Scientist: A loop tryptophan stands out at this site on the target, a protein-tyrosine-phosphatase.

The target sequence is MTPSILFVCTGNICRSPLAEVAMRIEASKRGVTCDIDSAATGRWNLNEAPDCRAQNIIQKYHPEYLPYMQKLCSRQVSKQDFSRFTHIVALDQTHLNWLNKHKPLESKAKIISLLSYLPDIDEQEVPDPYFGSEKDFEYAWVLIEKACSKLATSVFRNKPLSSLQ

The starting minibinder, 80 residues long, is SLLEEKKAEAIAMAREVVKFKKENGDPIEPGPAGDELSRLQRKLLKLQEEFVEIGRKKGEDSKEFRDAKALSQKLHKLAN

The two are predicted to dock like this:
Amino acid sequence: MTPSILFVCTGNICRSPLAEVAMRIEASKRGVTCDIDSAATGRWNLNEAPDCRAQNIIQKYHPEYLPYMQKLCSRQVSKQDFSRFTHIVALDQTHLNWLNKHKPLESKAKIISLLSYLPDIDEQEVPDPYFGSEKDFEYAWVLIEKACSKLATSVFRNKPLSSLQ
Amino acid sequence: SLLEEKKAEAIAMAREVVKFKKENGDPIEPGPAGDELSRLQRKLLKLQEEFVEIGRKKGEDSKEFRDAKALSQKLHKLAN
Repeated sequence: MTPSILFVCTGNICRSPLAEVAMRIEASKRGVTCDIDSAATGRWNLNEAPDCRAQNIIQKYHPEYLPYMQKLCSRQVSKQDFSRFTHIVALDQTHLNWLNKHKPLESKAKIISLLSYLPDIDEQEVPDPYFGSEKDFEYAWVLIEKACSKLATSVFRNKPLSSLQ
Repeated sequence: SLLEEKKAEAIAMAREVVKFKKENGDPIEPGPAGDELSRLQRKLLKLQEEFVEIGRKKGEDSKEFRDAKALSQKLHKLAN
């Protein structure tokens, strides 16, 4: 079964776009092609580019991914997402609860918390940086980057054929 | 103060959003109820942005900003 991953937060402009990029970086490092996307639980902020502060994080740490991030548009989670993705990853408990409430009975998608991949830390949620400052975005990024590294190890367990030489 | 007035407006708006969700079964689908919920949530977001910015202008290390940030995060989770 080929993994496909959807990251979910409230507005799909701050945390889940950062997670989408972080996971795409991890896939690139491993030479893996993976369907990776992000979406929102809410509907009020659709068809928007990621928050400029989230873009600034990517410009600072991974500028080669900024063009990719700038093409992203916020969208709401759809029913089709529960059949399209093998893993639907919540950024906080509110998102996890929302996803479990809206998961169709027939869906086989694994709905899981992003920070469950970091069992040794005290944080259980990626804090919403929207109402904060640059420091809040940096903190969210540190958590997201670390958790996505562990998630990638879990879901990309098989080495790509190119690495077997 | 202006900050407290804007906080009170945001709290009242958040209560209106919660009431609307309860009365309409948390309408997430497109349609008149879902569109109205989105409109109310966007209005709340604007109020939150306003009082948070007033707090930020007191300094990002200020009690006013910390309290505004915390209230806004609470209202955002409650309304969503």

Colleague: Every structure and outcome here is computed, and none is measured in an assay.

Scientist: Each edit goes into the best binder so far, the parent. What's the verdict on K69R?

Colleague: Neutral, with predicted binding about the same. In helix 3, either side chain lies against target F131 and G132 and pairs its positive charge with D136. The parent keeps lysine.

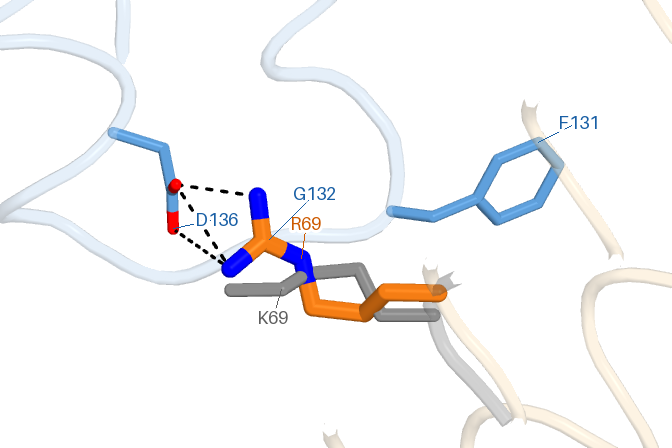
K69R beside target F131, G132 and D136, with the old side chain gray, the new one orange and target residues blue. Only one of the repeated predictions is pictured each time, with dashes for its possible hydrogen bonds; the text follows the consensus of the predictions, so the two can differ.

Scientist: How would you describe the impact of I28Q, S38M, V52F and R56T together?

Colleague: Negative, most likely. Binder loop residue 28 loses its hydrophobic contact with target W98 and H102. In helix 2, residues 38 and 56 give up hydrogen bonds to target R43 and G132, although the new phenylalanine reaches F131 and G132. No single edit can be blamed, and none is kept.

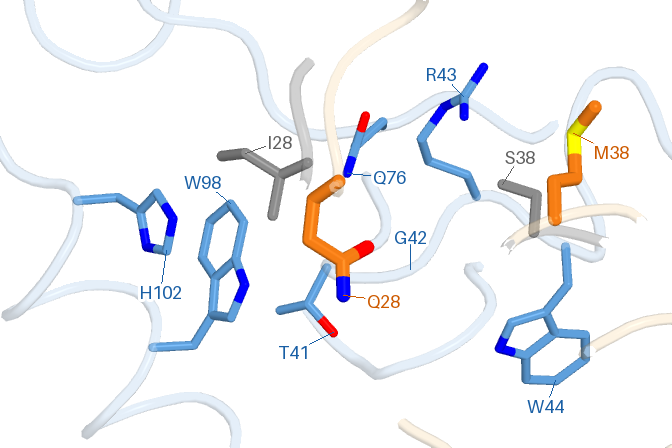
I28Q and S38M with target R43, W44, Q76, W98 and H102.

Scientist: Does E5K reduce the binder's hold?

Colleague: No, the predicted hold is essentially unaffected. This helix 1 position makes no lasting target contact with either charge, and the parent stays.

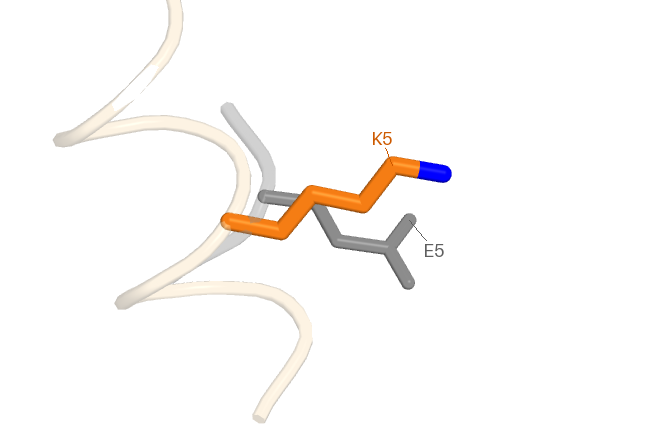
E5K, with no target residue close enough to draw.

Scientist: Suppose H76M is introduced. What happens?

Colleague: Predicted binding improves greatly, and this design becomes the parent. In helix 3, histidine touches target T10, W44 and F131, while methionine keeps just the aromatic partners. Its flexible, nonpolar chain probably suits those rings better. The binder's loop also adjusts, with D26 trading a salt bridge to target K101 for a hydrogen bond to W98.

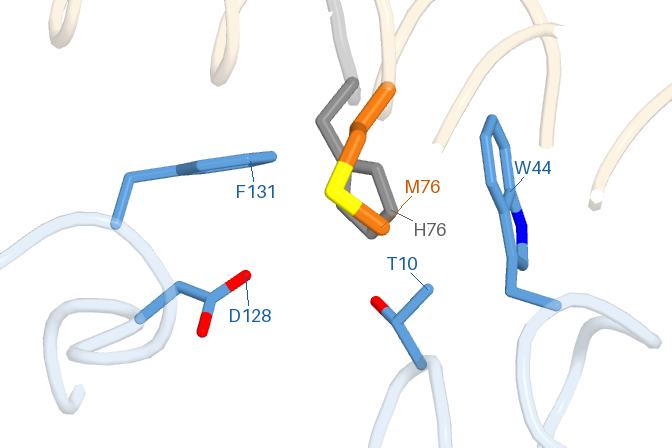
H76M with target T10, W44, D128 and F131.

Scientist: What's the verdict on G34Y?

Colleague: Unfavourable, with far weaker predicted binding. This helix 2 glycine hydrogen-bonds to target R43 through its backbone. Tyrosine rests against R43 and bonds to target Q76, but the backbone bond disappears, suggesting that a side chain obstructs the close approach. Glycine stays.

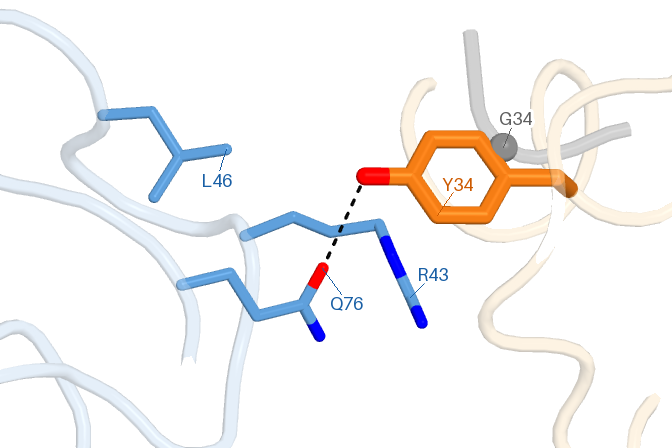
G34Y with target R43, L46 and Q76.

Scientist: What impact do E29Y, D35Y, Q41V and E49I have?

Colleague: Strongly negative, the prediction says, so all are dropped. The loop edit removes a salt bridge to target K79 and a backbone bond to R43. In helix 2, residues 41 and 49 lose hydrogen bonds to target R43 and Y130, while residue 35 only grazes R43 either way. Their effects can't be separated.

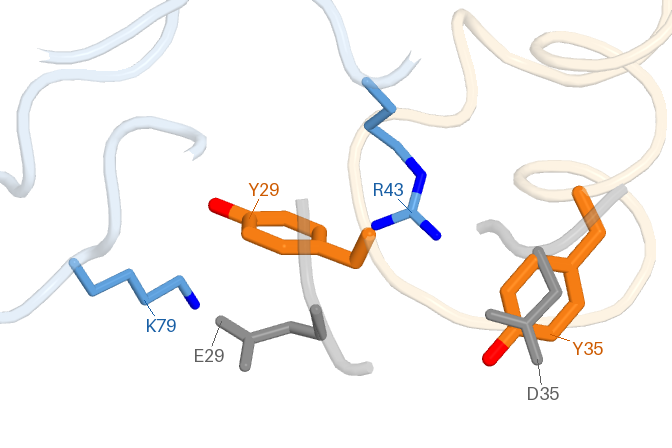
E29Y and D35Y with target R43 and K79.

Scientist: Does R56I loosen the hold?

Colleague: Yes, the modelled hold is reduced. The helix 2 arginine hydrogen-bonds to the backbone of target F131, whereas isoleucine finds no stable partner. Reach and a hydrogen-bond donor seem useful here, and arginine stays.

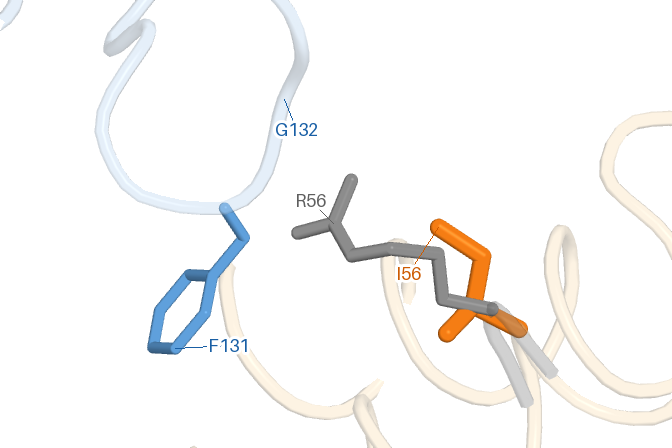
R56I with target F131 and G132.

Scientist: Suppose the binder gets E29D?

Colleague: Probably little change in predicted binding. The shorter acid retains the loop's salt bridge to target K79 and its backbone bond to R43, which may be why. The parent keeps glutamate.

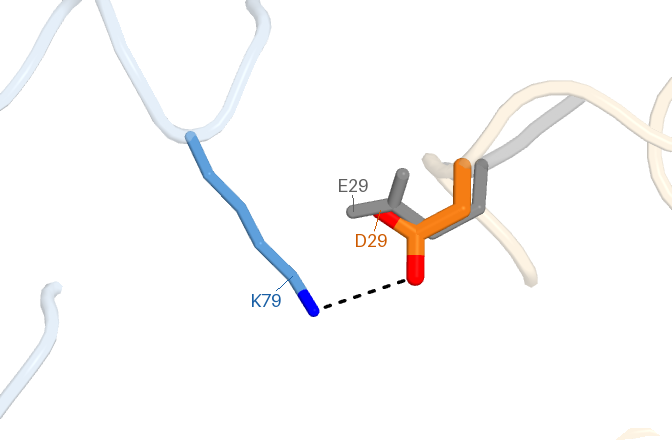
E29D with target K79.

Scientist: And the verdict on Q41L?

Colleague: Unfavourable, with computed binding far weaker. This helix 2 glutamine lies against target W44 and hydrogen-bonds to the backbone of R43. Leucine touches both but has no amide to make that bond, so nonpolar contact appears a poor substitute. Glutamine stays.

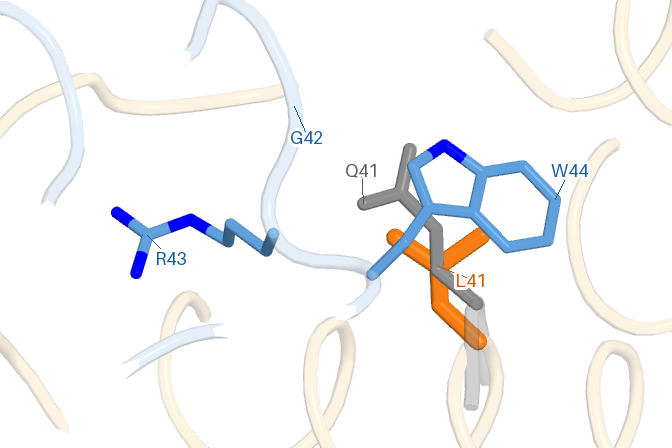
Q41L with target G42, R43 and W44.

Scientist: How would you describe the impact of K77L?

Colleague: Negligible, most likely. The helix 3 lysine only brushes target T94 and E125 in this parent. Leucine settles against T94 without a predicted benefit and isn't kept.

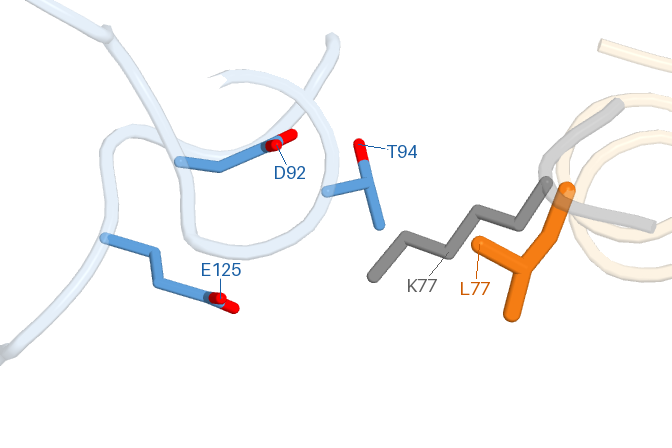
K77L with target D92, T94 and E125.

Scientist: Do E29W, Q73V, M76I and A79N reduce the hold?

Colleague: Yes, the predicted hold drops sharply. Loop residue 29 loses its salt bridge to target K79. In helix 3, residues 76 and 79 both lose target W44, and residue 73 loses its faint contact with D128. Uncovering W44 may contribute, but no edit is isolated. The parent stays.

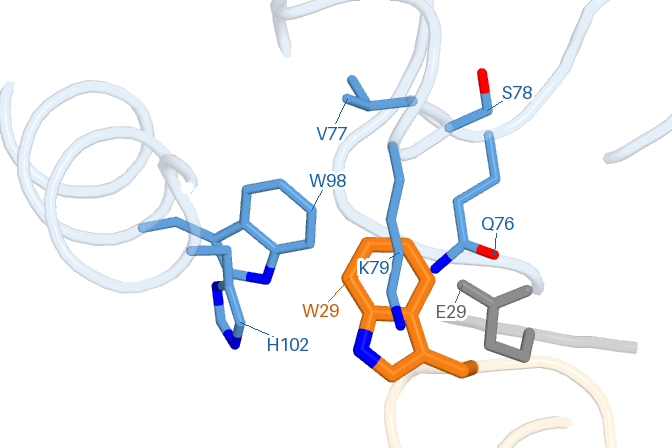
E29W with target Q76, K79, W98 and H102.

Scientist: What would happen with R42Y?

Colleague: Binding is expected to weaken. The helix 2 arginine bonds to the backbone of target L46 and forms a salt bridge with E48. Tyrosine exchanges these for contact with target W44, apparently too little compensation. Arginine stays.

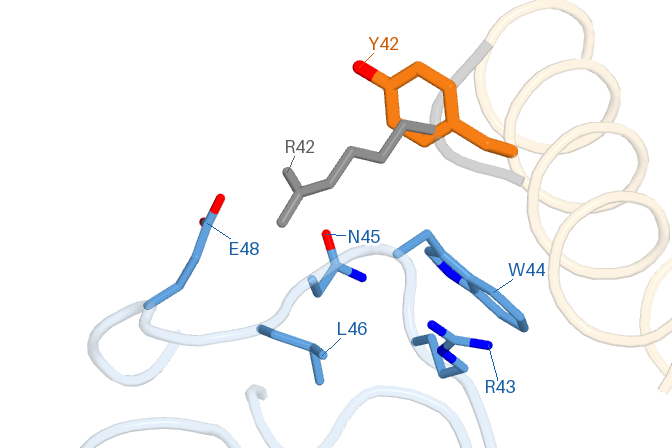
R42Y with target R43, W44, N45, L46 and E48.

Scientist: What's the verdict on L44Q?

Colleague: Favourable: predicted binding improves, making this the parent. The helix 2 leucine simply rests against target W44. Glutamine preserves that contact and adds a hydrogen bond, plausibly suiting a tryptophan that offers polar groups as well as a ring face. Nearby, binder Q41 gains contacts with target R43 and W44.

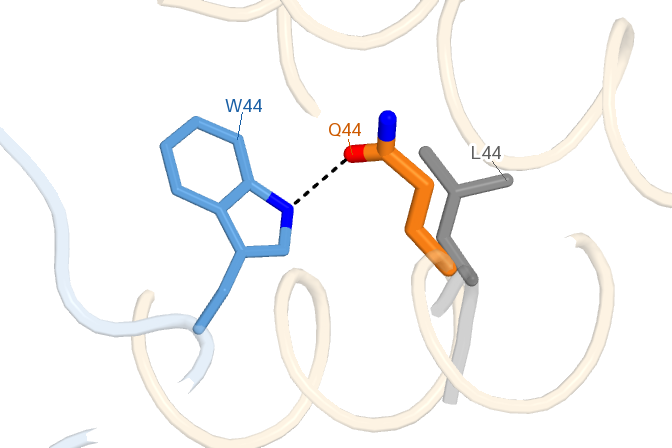
Binder L44Q with target W44.

Scientist: What is the impact of S38A?

Colleague: Strongly negative, by prediction. Alanine in helix 2 still touches target R43 but lacks the hydroxyl that bonds to it. Binder D26 and P27 also lose their bonds to target W98 and R43, so serine may help seat that whole region. It stays.

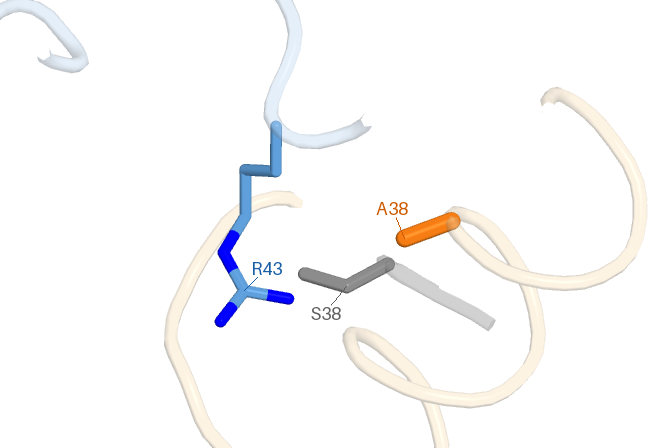
S38A with target R43.

Scientist: Does G34A weaken the hold?

Colleague: Yes, the computed hold is reduced. Alanine only skims target R43, and the backbone bonds to it from binder residues 34 and 27 vanish. Even a methyl group seems to crowd this spot, so glycine stays.

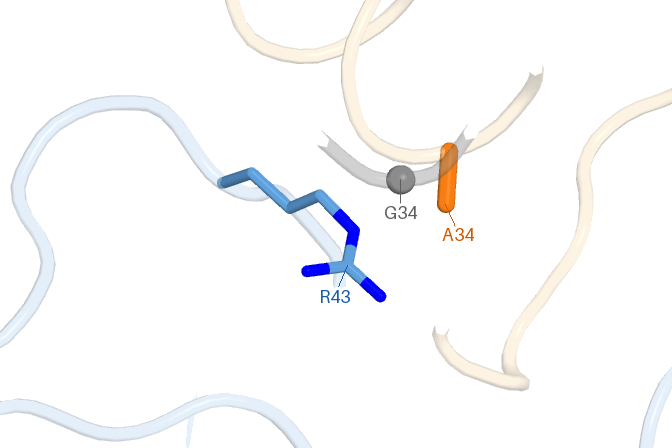
G34A with target R43.

Scientist: Suppose A8K, E49M, K77R and N80Q go in together?

Colleague: Predicted binding improves, and all pass into the parent. Helix 2 residue 49 trades its hydrogen bond to target Y130 for nonpolar contact spanning Y130 and F131. Binder R77 keeps a salt bridge to target E125, adds one to D92 and touches T94. Terminal residue 80 still bonds to target T10 and T41, while residue 8 in helix 1 stays off the interface. The gain belongs to the group, and comes despite binder E29 losing its salt bridge and S38 its hydrogen bond, so that bond alone may not explain serine's value.

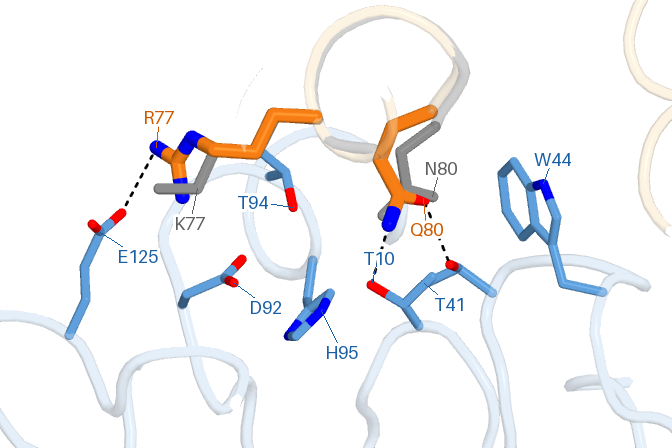
N80Q and K77R with target T10, T41, D92, T94 and E125.

Scientist: What's the verdict on I28W, G34A, Q44L and S72A?

Colleague: Unfavourable, with weaker predicted binding, so none is kept. The new loop tryptophan spreads over target V77, S78, K79, W98 and H102, and helix 3 residue 72 still touches F131. But binder residues 34 and 44 lose their hydrogen bonds to target R43 and W44. The earlier single edits there make those losses plausible causes.

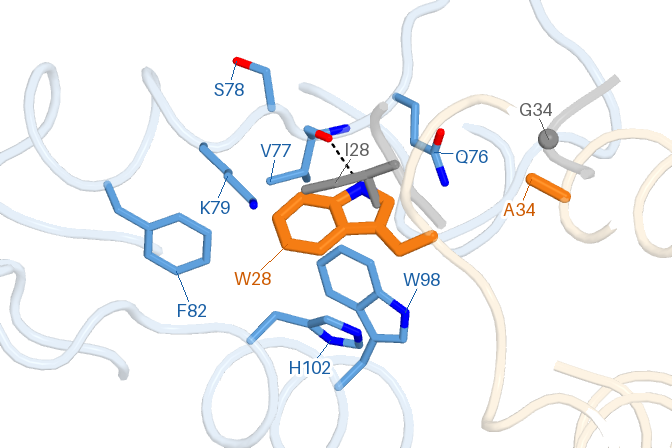
I28W and G34A with target V77, S78, K79, W98 and H102.

Scientist: Which design comes out best overall?

Colleague: The one carrying A8K, L44Q, E49M, H76M, K77R and N80Q. It is predicted to bind far better than the start, with a confidently modelled interface.

Its sequence is SLLEEKKKEAIAMAREVVKFKKENGDPIEPGPAGDELSRLQRKQLKLQMEFVEIGRKKGEDSKEFRDAKALSQKLMRLAQ

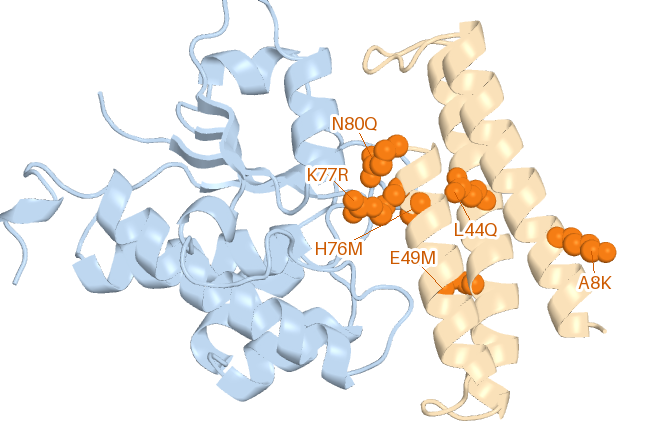
The final complex, with the target pale blue, the binder pale orange and side chains that differ from the start as orange spheres.

Scientist: So what does this target want from a binder?

Colleague: The predictions favour flexible nonpolar side chains against target W44, Y130 and F131, most clearly binder M76, alongside L45 and M49. Around target R43 and W44, they favour glycine at binder position 34, serine at 38 and hydrogen-bonding glutamines at 41 and 44. Arginines at 42 and 56 reach the target's backbone, and one at 77 meets its acidic D92 and E125, though support for positions 49 and 77 comes only from grouped edits. The predictions argue against adding bulk at 34, or replacing the polar side chains at 38, 41, 42 and 56 with more hydrophobic ones.